The starting design is a 118-residue nanobody modelled against a winged helix-turn-helix domain-containing protein from Anaerobutyricum.

Target: MEDTTKIIETIHGHPYYTNKQLAETFGVSLGTVHRRKVGIEKEQKRYGKYALISCGTNLYAYIDYDKYHKDLEDPVMRKHVPDYDPMQVAEACGYGKRVRMLK

Starting nanobody: QVQLQESGGGLVQAGGSLRLSCAASGSISRIFNMGWYRQAPGKEREFVAAILPFGLTNYADSVKGRFTISRDNAKNTVYLQMNSLKPEDTAVYYCAVTLVRGLDRGYWGQGTQVTVSS

Co-folded model of the target and the binder:
């Protein structure tokens, strides 16, 4: 029996998580996940057209937006937010090519 | 503060198996990534395997098919089953975790020695 919550593993090396998987992973309500997804959609220039698809949300985009959402909503602070780099996010997830020595 | 306690290292003959365990404890929030790295004398620490919530895994090419990573989220514990061990696998193996808050920061264990004799 195929589990549809796992149907999208990666697209171009990017994992996609369902709303329930995001809520459990980050310890937040489904309402919070919904608000983050609405924000990601408003930031299409940053995250691209395919950050949200019917079966899931690009995990790297979600992590980046969750980190920067307040700054992205503030016109002054927005100018200081680093460009989105999904490979840096992938490294933090243990999927990058470089090993970082964390102390 | 996060404490990582590794176990399961030791001496084994080539072709043998070992199972490493690492339990995270202390003042921890949600754990995101759990993984294993290794360092042989005179070499840089290298990635071995990592596992995300819901079981997405990644392995170094040198261990694919021989090593299996798994995690028990309820126990905050990660495991590394190492089969078909080779002398080249000899290293200190380090457990590493990242927390959902501060994903660019990780915590390391003290390491456990794995020695594979020919």
């Amino acid at each position: 029996m195929e589990d549809t919550t796992k149907i999208i593993e990666t697209i171009h090396g990017h994992p996609y998580y369902t709303n329930k998987q995001l809520a459990e992973t980050f310890g937040v309500s489904l309402g919070t996940v919904h608000r983050r997804k609405v924000g990601i959609e408003k930031e299409q220039k940053r995250y691209g057209k395919y950050a949200l698809i019917s079966c899931g949300t690009n995990l790297y985009a979600y992590i980046d937006y969750d980190k920067y959402h307040k700054d992205l909503e503030d016109p002054v602070m927005r100018k200081h937010v680093p460009d989105y780099d999904p490979m840096q996010v992938a490294e933090a997830c243990g999927y990058g090519k470089r090993v970082r020595m964390l102390k | 503060q996060v404490q990582l306690q590794e176990s399961g290292g030791g001496l084994v003959q080539a072709g043998g198996s070992l199972r490493l365990s690492c339990a995270a404890s202390g003042s921890i929030s949600r754990i995101f990534n759990m993984g294993w790295y290794r360092q042989a004398p005179g070499k840089e620490r290298e990635f071995v395997a990592a596992i995300l919530p819901f079981g997405l895994t990644n392995y170094a090419d040198s261990v694919k098919g021989r090593f299996t990573i798994s995690r028990d989220n309820a126990k905050n514990t990660v495991y590394l089953q190492m089969n078909s061990l080779k002398p080249e696998d000899t290293a200190v193996y380090y457990c590493a975790v990242t927390l959902v808050r501060g994903l660019d920061r990780g915590y390391w264990g003290q390491g456990t020695q794995v020695t594979v004799s020919s």

Residues are numbered sequentially along each chain, not by an antibody scheme. The nanobody's CDR1 lies across the target's Glu24 to Gly27 and reaches Ile63 and Cys93. CDR2 meets target residues including Pro15, Tyr17 and Tyr95, CDR3 touches Phe26 and Ile63, and the framework contacts the C-terminal tail.

All structures and binding effects here are computed and would need confirming by experiment. Each round alters the reference, meaning the best design so far, and is compared with it.

## Round 1: R30K+A50Y

R30K+A50Y is predicted to diminish binding. In CDR1, Lys30 keeps arginine's hydrogen bond to the target's Glu24 backbone but trades contact with Phe26 for Thr25. In CDR2, the larger Tyr50 presses on target Gly94, which alanine only grazed. The nanobody shifts, and its Leu52, Leu56 and Asn58 lose contacts with target Tyr95. Crowding by the new ring is plausible, although the substitutions are not tested separately.

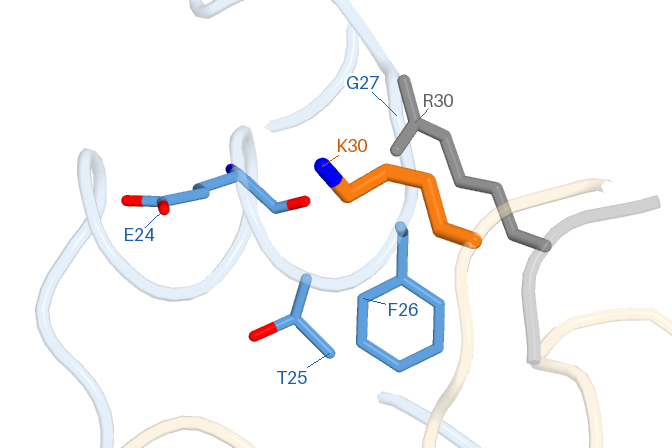
R30K beside target Glu24, Thr25, Phe26 and Gly27, with the old side chain gray, the new one orange and target residues blue. Throughout, dashed lines are the polar contacts of just the one model drawn; the discussion ignores those that don't recur across predictions.

## Round 2: T98E

T98E is predicted to destabilize the complex severely. Thr98 of CDR3 has no consistent target contact, yet with glutamate the nanobody cannot be placed reliably. Lost contacts do not explain this; perhaps a longer, charged side chain is hard to accommodate here.

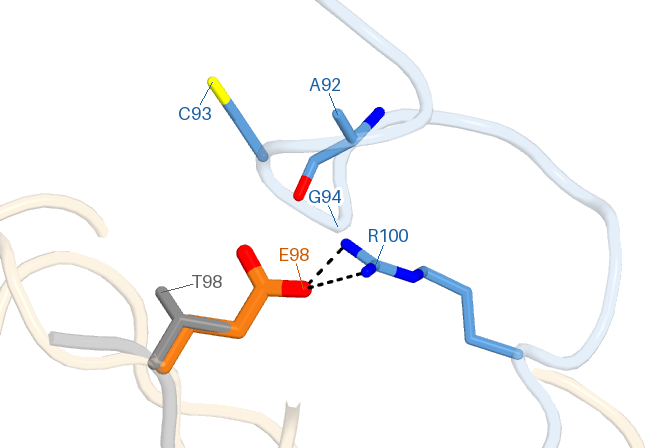
T98E with target Ala92, Cys93, Gly94 and Arg100.

## Round 3: N33E+L52V

Together, N33E+L52V are predicted to diminish binding sharply, leaving no dependable model of the complex. In the reference, CDR1's Asn33 hydrogen-bonds to the target's Cys93 backbone, and CDR2's Leu52 rests against target Tyr95. Either the added charge or the shortened hydrophobic side chain could be responsible.

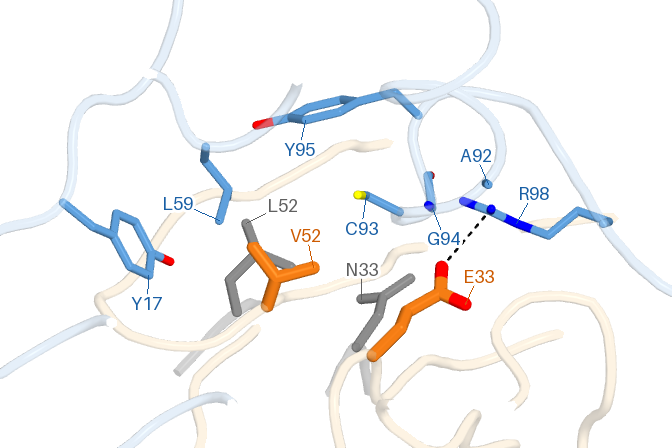
N33E+L52V with target residues including Cys93, Gly94 and Tyr95.

## Round 4: F32I+D104G

F32I+D104G is predicted to boost binding and becomes the reference. In CDR1, Phe32 touched target Thr25, Ile63 and Cys93, whereas Ile32 sits against the hydrophobic Leu59 and Ile63. In CDR3, Asp104 hardly reached the target, but Gly104 forms a backbone-to-backbone hydrogen bond with its Ala92. Glycine's flexibility may allow the closer approach, though neither substitution can be credited alone.

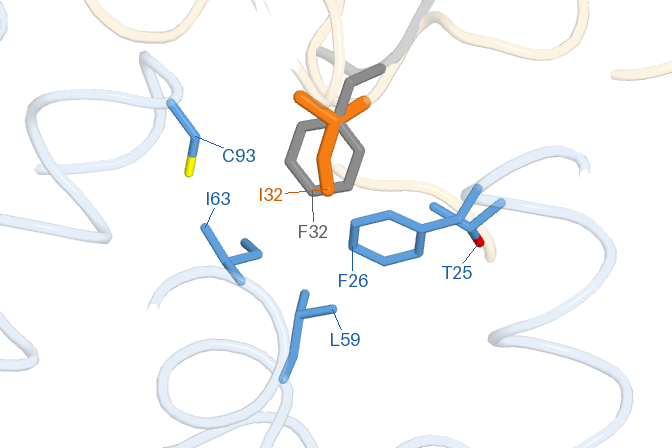
F32I among target Thr25, Phe26, Leu59, Ile63 and Cys93.

## Round 5: V100I

V100I is predicted to leave binding essentially unchanged. Val100 in CDR3 touches target Thr25 and Phe26, while isoleucine retains only Phe26, and the nanobody's Ile32 loses contact with target Ile63. The extra carbon brings no evident benefit, so valine stays.

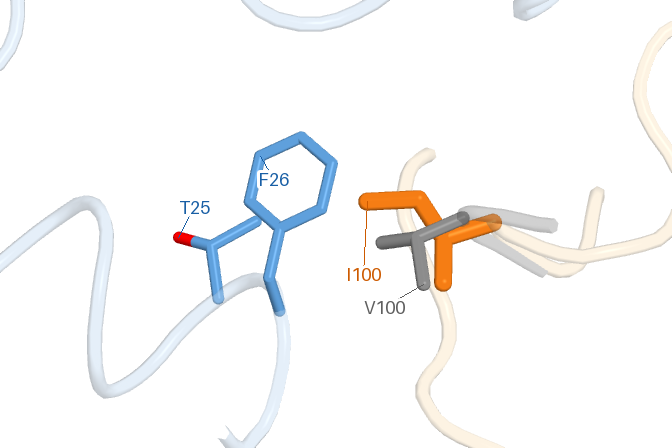
V100I beside target Thr25 and Phe26.

## Round 6: L52V

On its own, L52V is predicted to destabilize the complex greatly, and no reliable binding position emerges. Valine is shorter than leucine and branches nearer the backbone, so it may fail to reach target Tyr95 as Leu52 does. This substitution could account for round 3, leaving the effect of N33E unresolved.

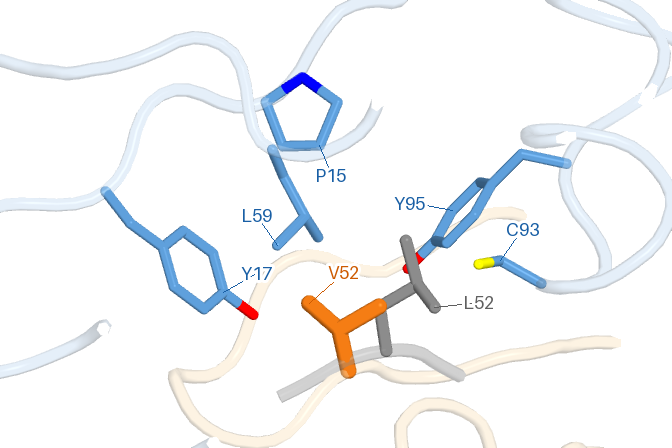
L52V with target residues including Pro15, Tyr17 and Tyr95.

## Round 7: L56K+T57F

The CDR2 pair L56K+T57F is predicted to diminish binding drastically. In the reference, Leu56 lies against target Pro15 and Tyr95, and the backbone of Thr57 hydrogen-bonds to Tyr95. The variant has no trustworthy placement. A charge beside these rings or added bulk next door might disturb the loop, but the effects cannot be separated.

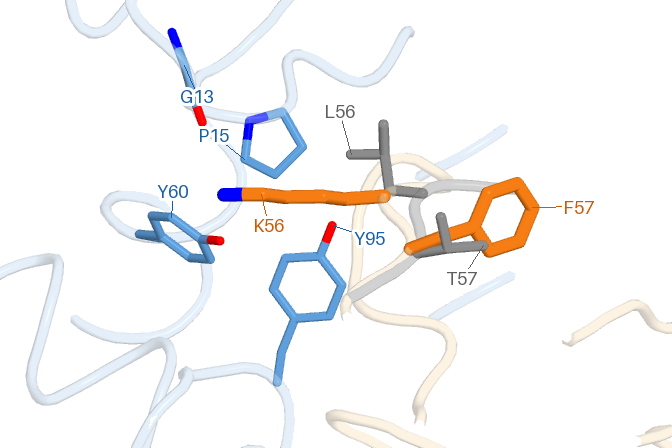
L56K+T57F laid onto the reference's pose, near target Gly13, Pro15, Tyr60 and Tyr95.

## Round 8: I32L+G106R

I32L+G106R is predicted to stabilize the complex, and both substitutions are carried forward. The nanobody shifts, and Leu32 touches target Cys93 where isoleucine touched Leu59 and Ile63. In CDR3, Gly106 only brushed the target's tail, whereas Arg106 hydrogen-bonds to its Glu91 backbone.

Arginine's reach and hydrogen-bond donors suit such a partner, but the gain belongs to the pair. It comes despite nanobody Tyr37 leaving target Val99 and the Gly104 hydrogen bond dropping out of this model.

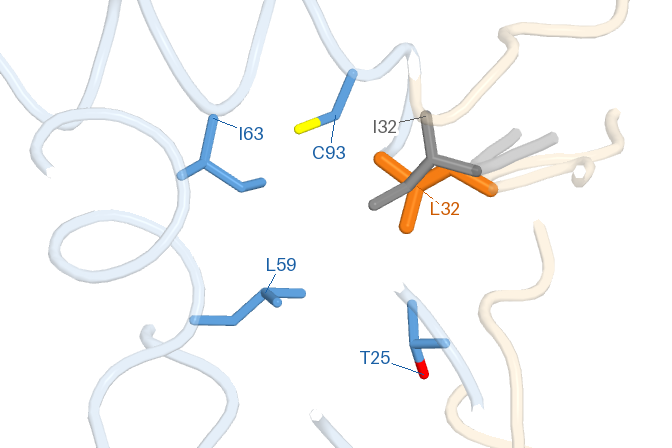
I32L with target Thr25, Leu59, Ile63 and Cys93.

## Round 9: S29F

With S29F, predicted binding holds steady. Neither serine nor phenylalanine at this CDR1 position makes a lasting target contact, although nanobody Asn33 now touches target Tyr95. The ring apparently has no partner, and the reference stands.

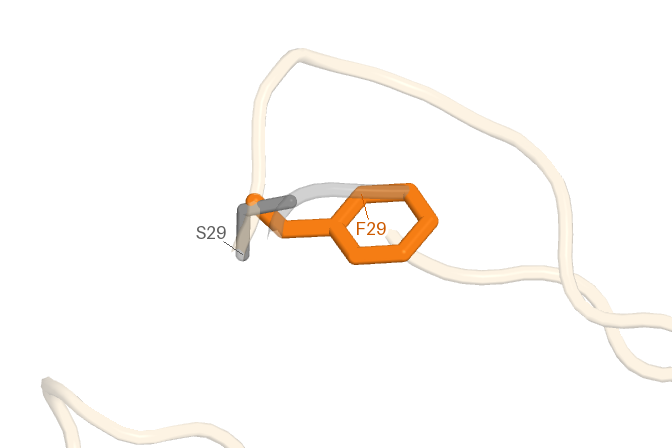
S29F, with no target residue close enough to be drawn.

## Round 10: N33A

N33A is predicted to boost binding and joins the reference. Asn33 hydrogen-bonded to the target backbone at Cys93 and Gly94, while Ala33 simply rests against Gly94. Nanobody Leu103 also loses contact with target Ala92. A buried amide must give up its bonds to water, so a methyl group may fit this backbone surface at lower cost, even without hydrogen bonds.

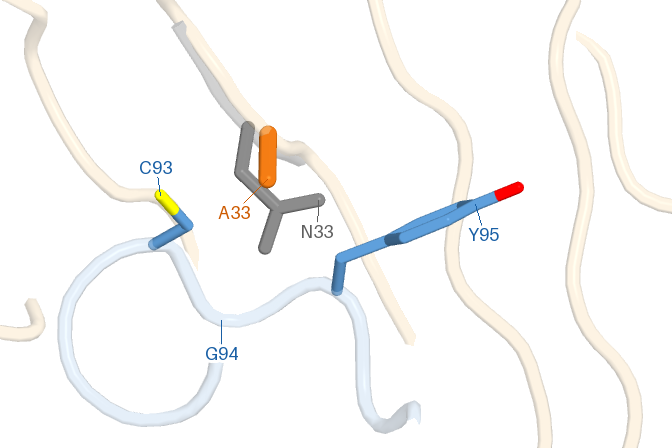
N33A beside target Cys93, Gly94 and Tyr95.

## Round 11: V100I

In the updated reference, V100I is again predicted to be neutral for binding. Isoleucine keeps valine's contact with target Phe26 and loses Thr25, as in round 5. Valine is retained.

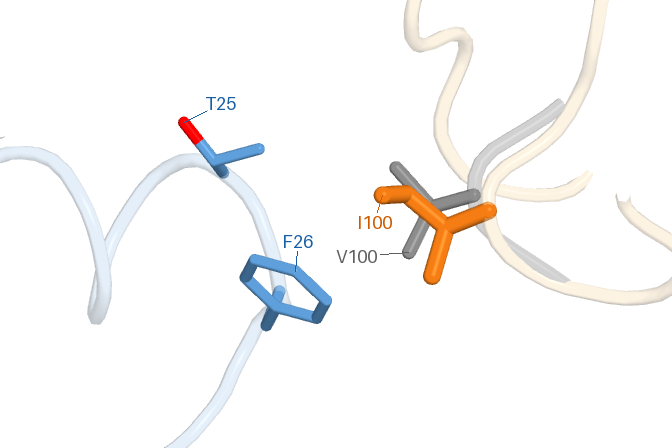
V100I next to target Thr25 and Phe26.

## Round 12: S29F+V100I

Combining S29F+V100I makes no appreciable difference to predicted stability. Phe29 still finds no steady partner, and Ile100 touches target Phe26 without Thr25. Elsewhere, nanobody Leu103 gains target Cys93 while framework Phe47 loses target Tyr95. Neither substitution is kept.

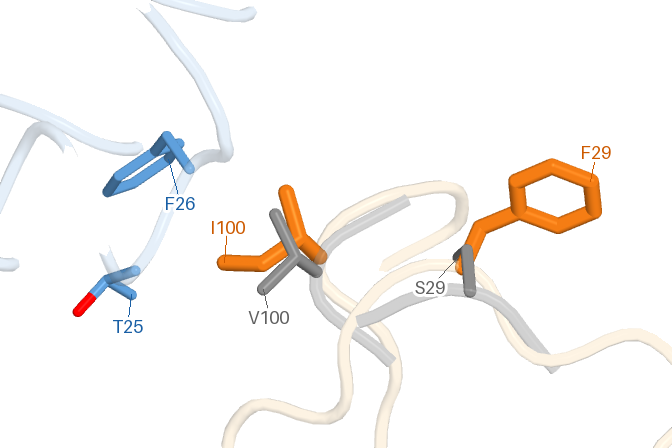
S29F+V100I, with target Thr25 and Phe26.

## Round 13: L56N

L56N is predicted to stabilize the complex, giving a new reference. Leu56 lay against target Pro15 and Tyr17; Asn56 lies against Pro15 and Tyr95. Nanobody Phe47 moves from target Tyr95 and Gly96 to Lys97, to which the backbone of nanobody Tyr59 now hydrogen-bonds.

There are apparent costs: nanobody Pro53 loses its backbone hydrogen bond to target Tyr17, and framework Lys64 approaches the similarly charged Lys97. Since Asn56 shows no hydrogen bond of its own, the benefit may come from how this compact, neutral residue lets CDR2 settle.

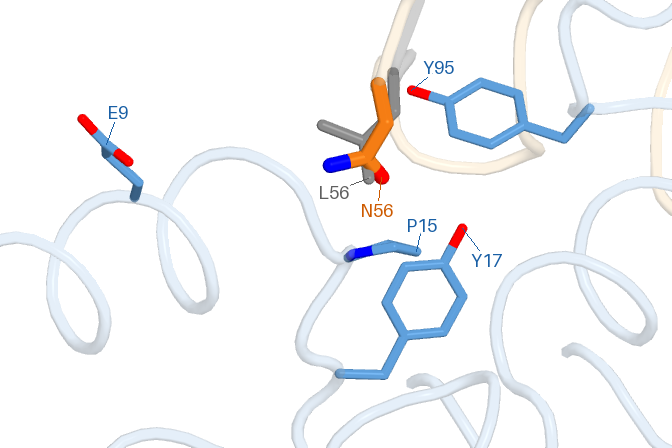
L56N with target Glu9, Pro15, Tyr17 and Tyr95.

## Round 14: L32F

Restoring phenylalanine through L32F is predicted to have little effect on binding. Leu32 touches only target Cys93, while the ring also reaches Thr25, Phe26, Leu59 and Ile63. Nanobody Phe54 and Asn56 gain hydrogen bonds to target Tyr17, and Arg30 loses contact with target Phe26. Broader contact does not bring a better prediction here, and leucine remains.

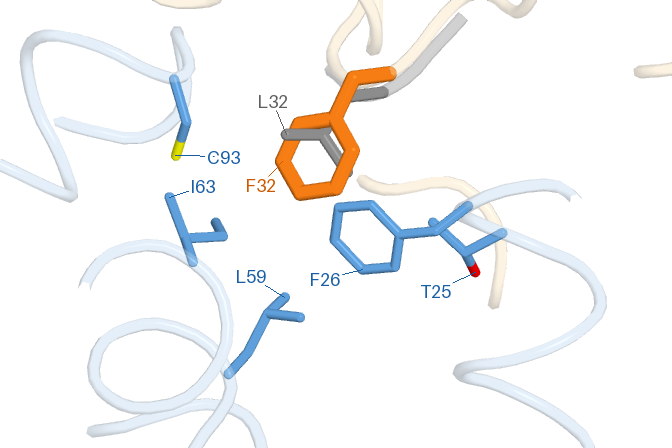
L32F among target Thr25, Phe26, Leu59, Ile63 and Cys93.

## Round 15: Y59E+L103W

Y59E+L103W is predicted to leave the complex about as stable as before, and is not adopted. Glu59 in CDR2 preserves the hydrogen bond to target Lys97, which uses the nanobody's backbone. In CDR3, Trp103 contacts target Lys67 in place of leucine's partner, Ile63. Nanobody Arg101 gains a salt bridge with target Asp66, and Asn56 bonds to target Tyr17. However, Gly104 loses its hydrogen bond to target Ala92, which the reference had regained, so gains and losses may cancel.

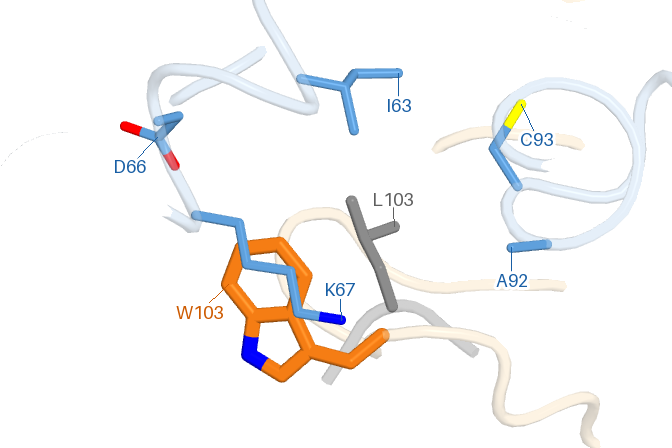
L103W with target residues including Ile63, Asp66 and Lys67.

## Round 16: N58L+Y59N

Predicted binding is about the same with N58L+Y59N, so the reference stays. In CDR2, Asn58 hydrogen-bonds to the target's Tyr95 backbone and touches Lys97. Leucine cannot make that side-chain bond but lies along Tyr95, Gly96 and Lys97. Asn59 loses tyrosine's backbone bond to Lys97, while nanobody Phe47 gains target Gly96. Added packing may offset the missing hydrogen bonds.

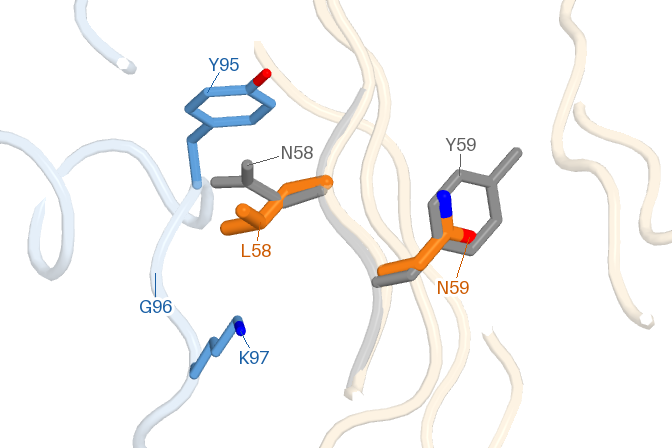
N58L+Y59N beside target Tyr95, Gly96 and Lys97.

## Round 17: F54Y

F54Y is predicted neither to boost nor to diminish binding, and is not retained. Phe54 in CDR2 rests against target Tyr17, Gln21 and Glu24. Tyrosine keeps Tyr17 and Gln21 and hydrogen-bonds to Glu24, a bond that may be worth little more than the bonds to water it replaces.

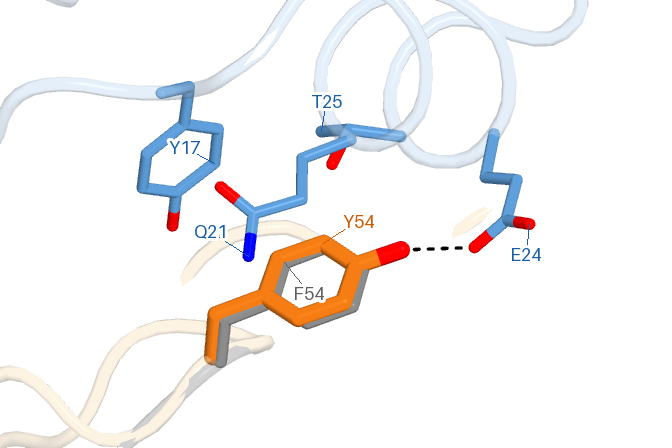
F54Y with target Tyr17, Gln21, Glu24 and Thr25.

## The final design

The best design is the reference from round 13, carrying F32L+N33A+L56N+D104G+G106R. It is predicted to bind far better than the start, and its interface is modelled with confidence.

Final nanobody: QVQLQESGGGLVQAGGSLRLSCAASGSISRILAMGWYRQAPGKEREFVAAILPFGNTNYADSVKGRFTISRDNAKNTVYLQMNSLKPEDTAVYYCAVTLVRGLGRRYWGQGTQVTVSS

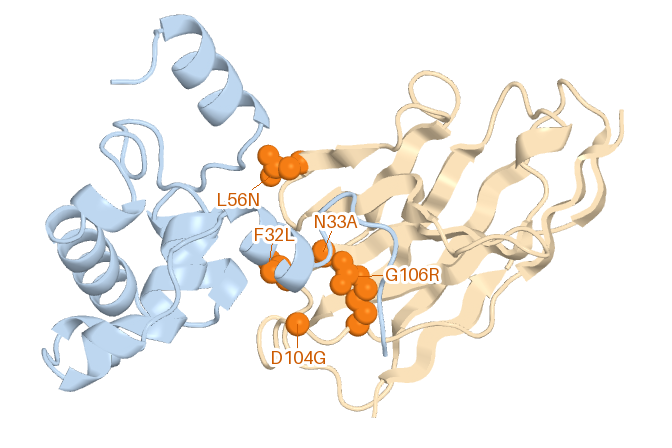
The final complex, with the target pale blue, the nanobody pale orange and side chains that differ from the start as orange spheres.

## What the predictions favor

The modelled interface centers on the target's Glu91 to Lys97, which offers backbone hydrogen bonds and the Tyr95 ring. Facing it, the predictions favor leucine at nanobody position 52, a small alanine at 33 and asparagine over leucine at 56. They also favor threonine over glutamate at 98, where the final model shows a hydrogen bond to the target's Cys93 backbone. Nanobody Gly104 and Arg106 bond to the target backbone too, though each arrived alongside another substitution.

Around target Tyr17 to Gly27, the nanobody supplies Arg30, either phenylalanine or tyrosine at 54, and either valine or isoleucine at 100. Position 32 accepts leucine or phenylalanine against target Cys93.

The predictions argue most strongly against valine at nanobody position 52, glutamate at 98 and the L56K+T57F pair, and less strongly against R30K+A50Y. Extra bulk at 29 or 100 brings no predicted gain, and a close fit along the target's backbone appears to matter more than simply adding contacts.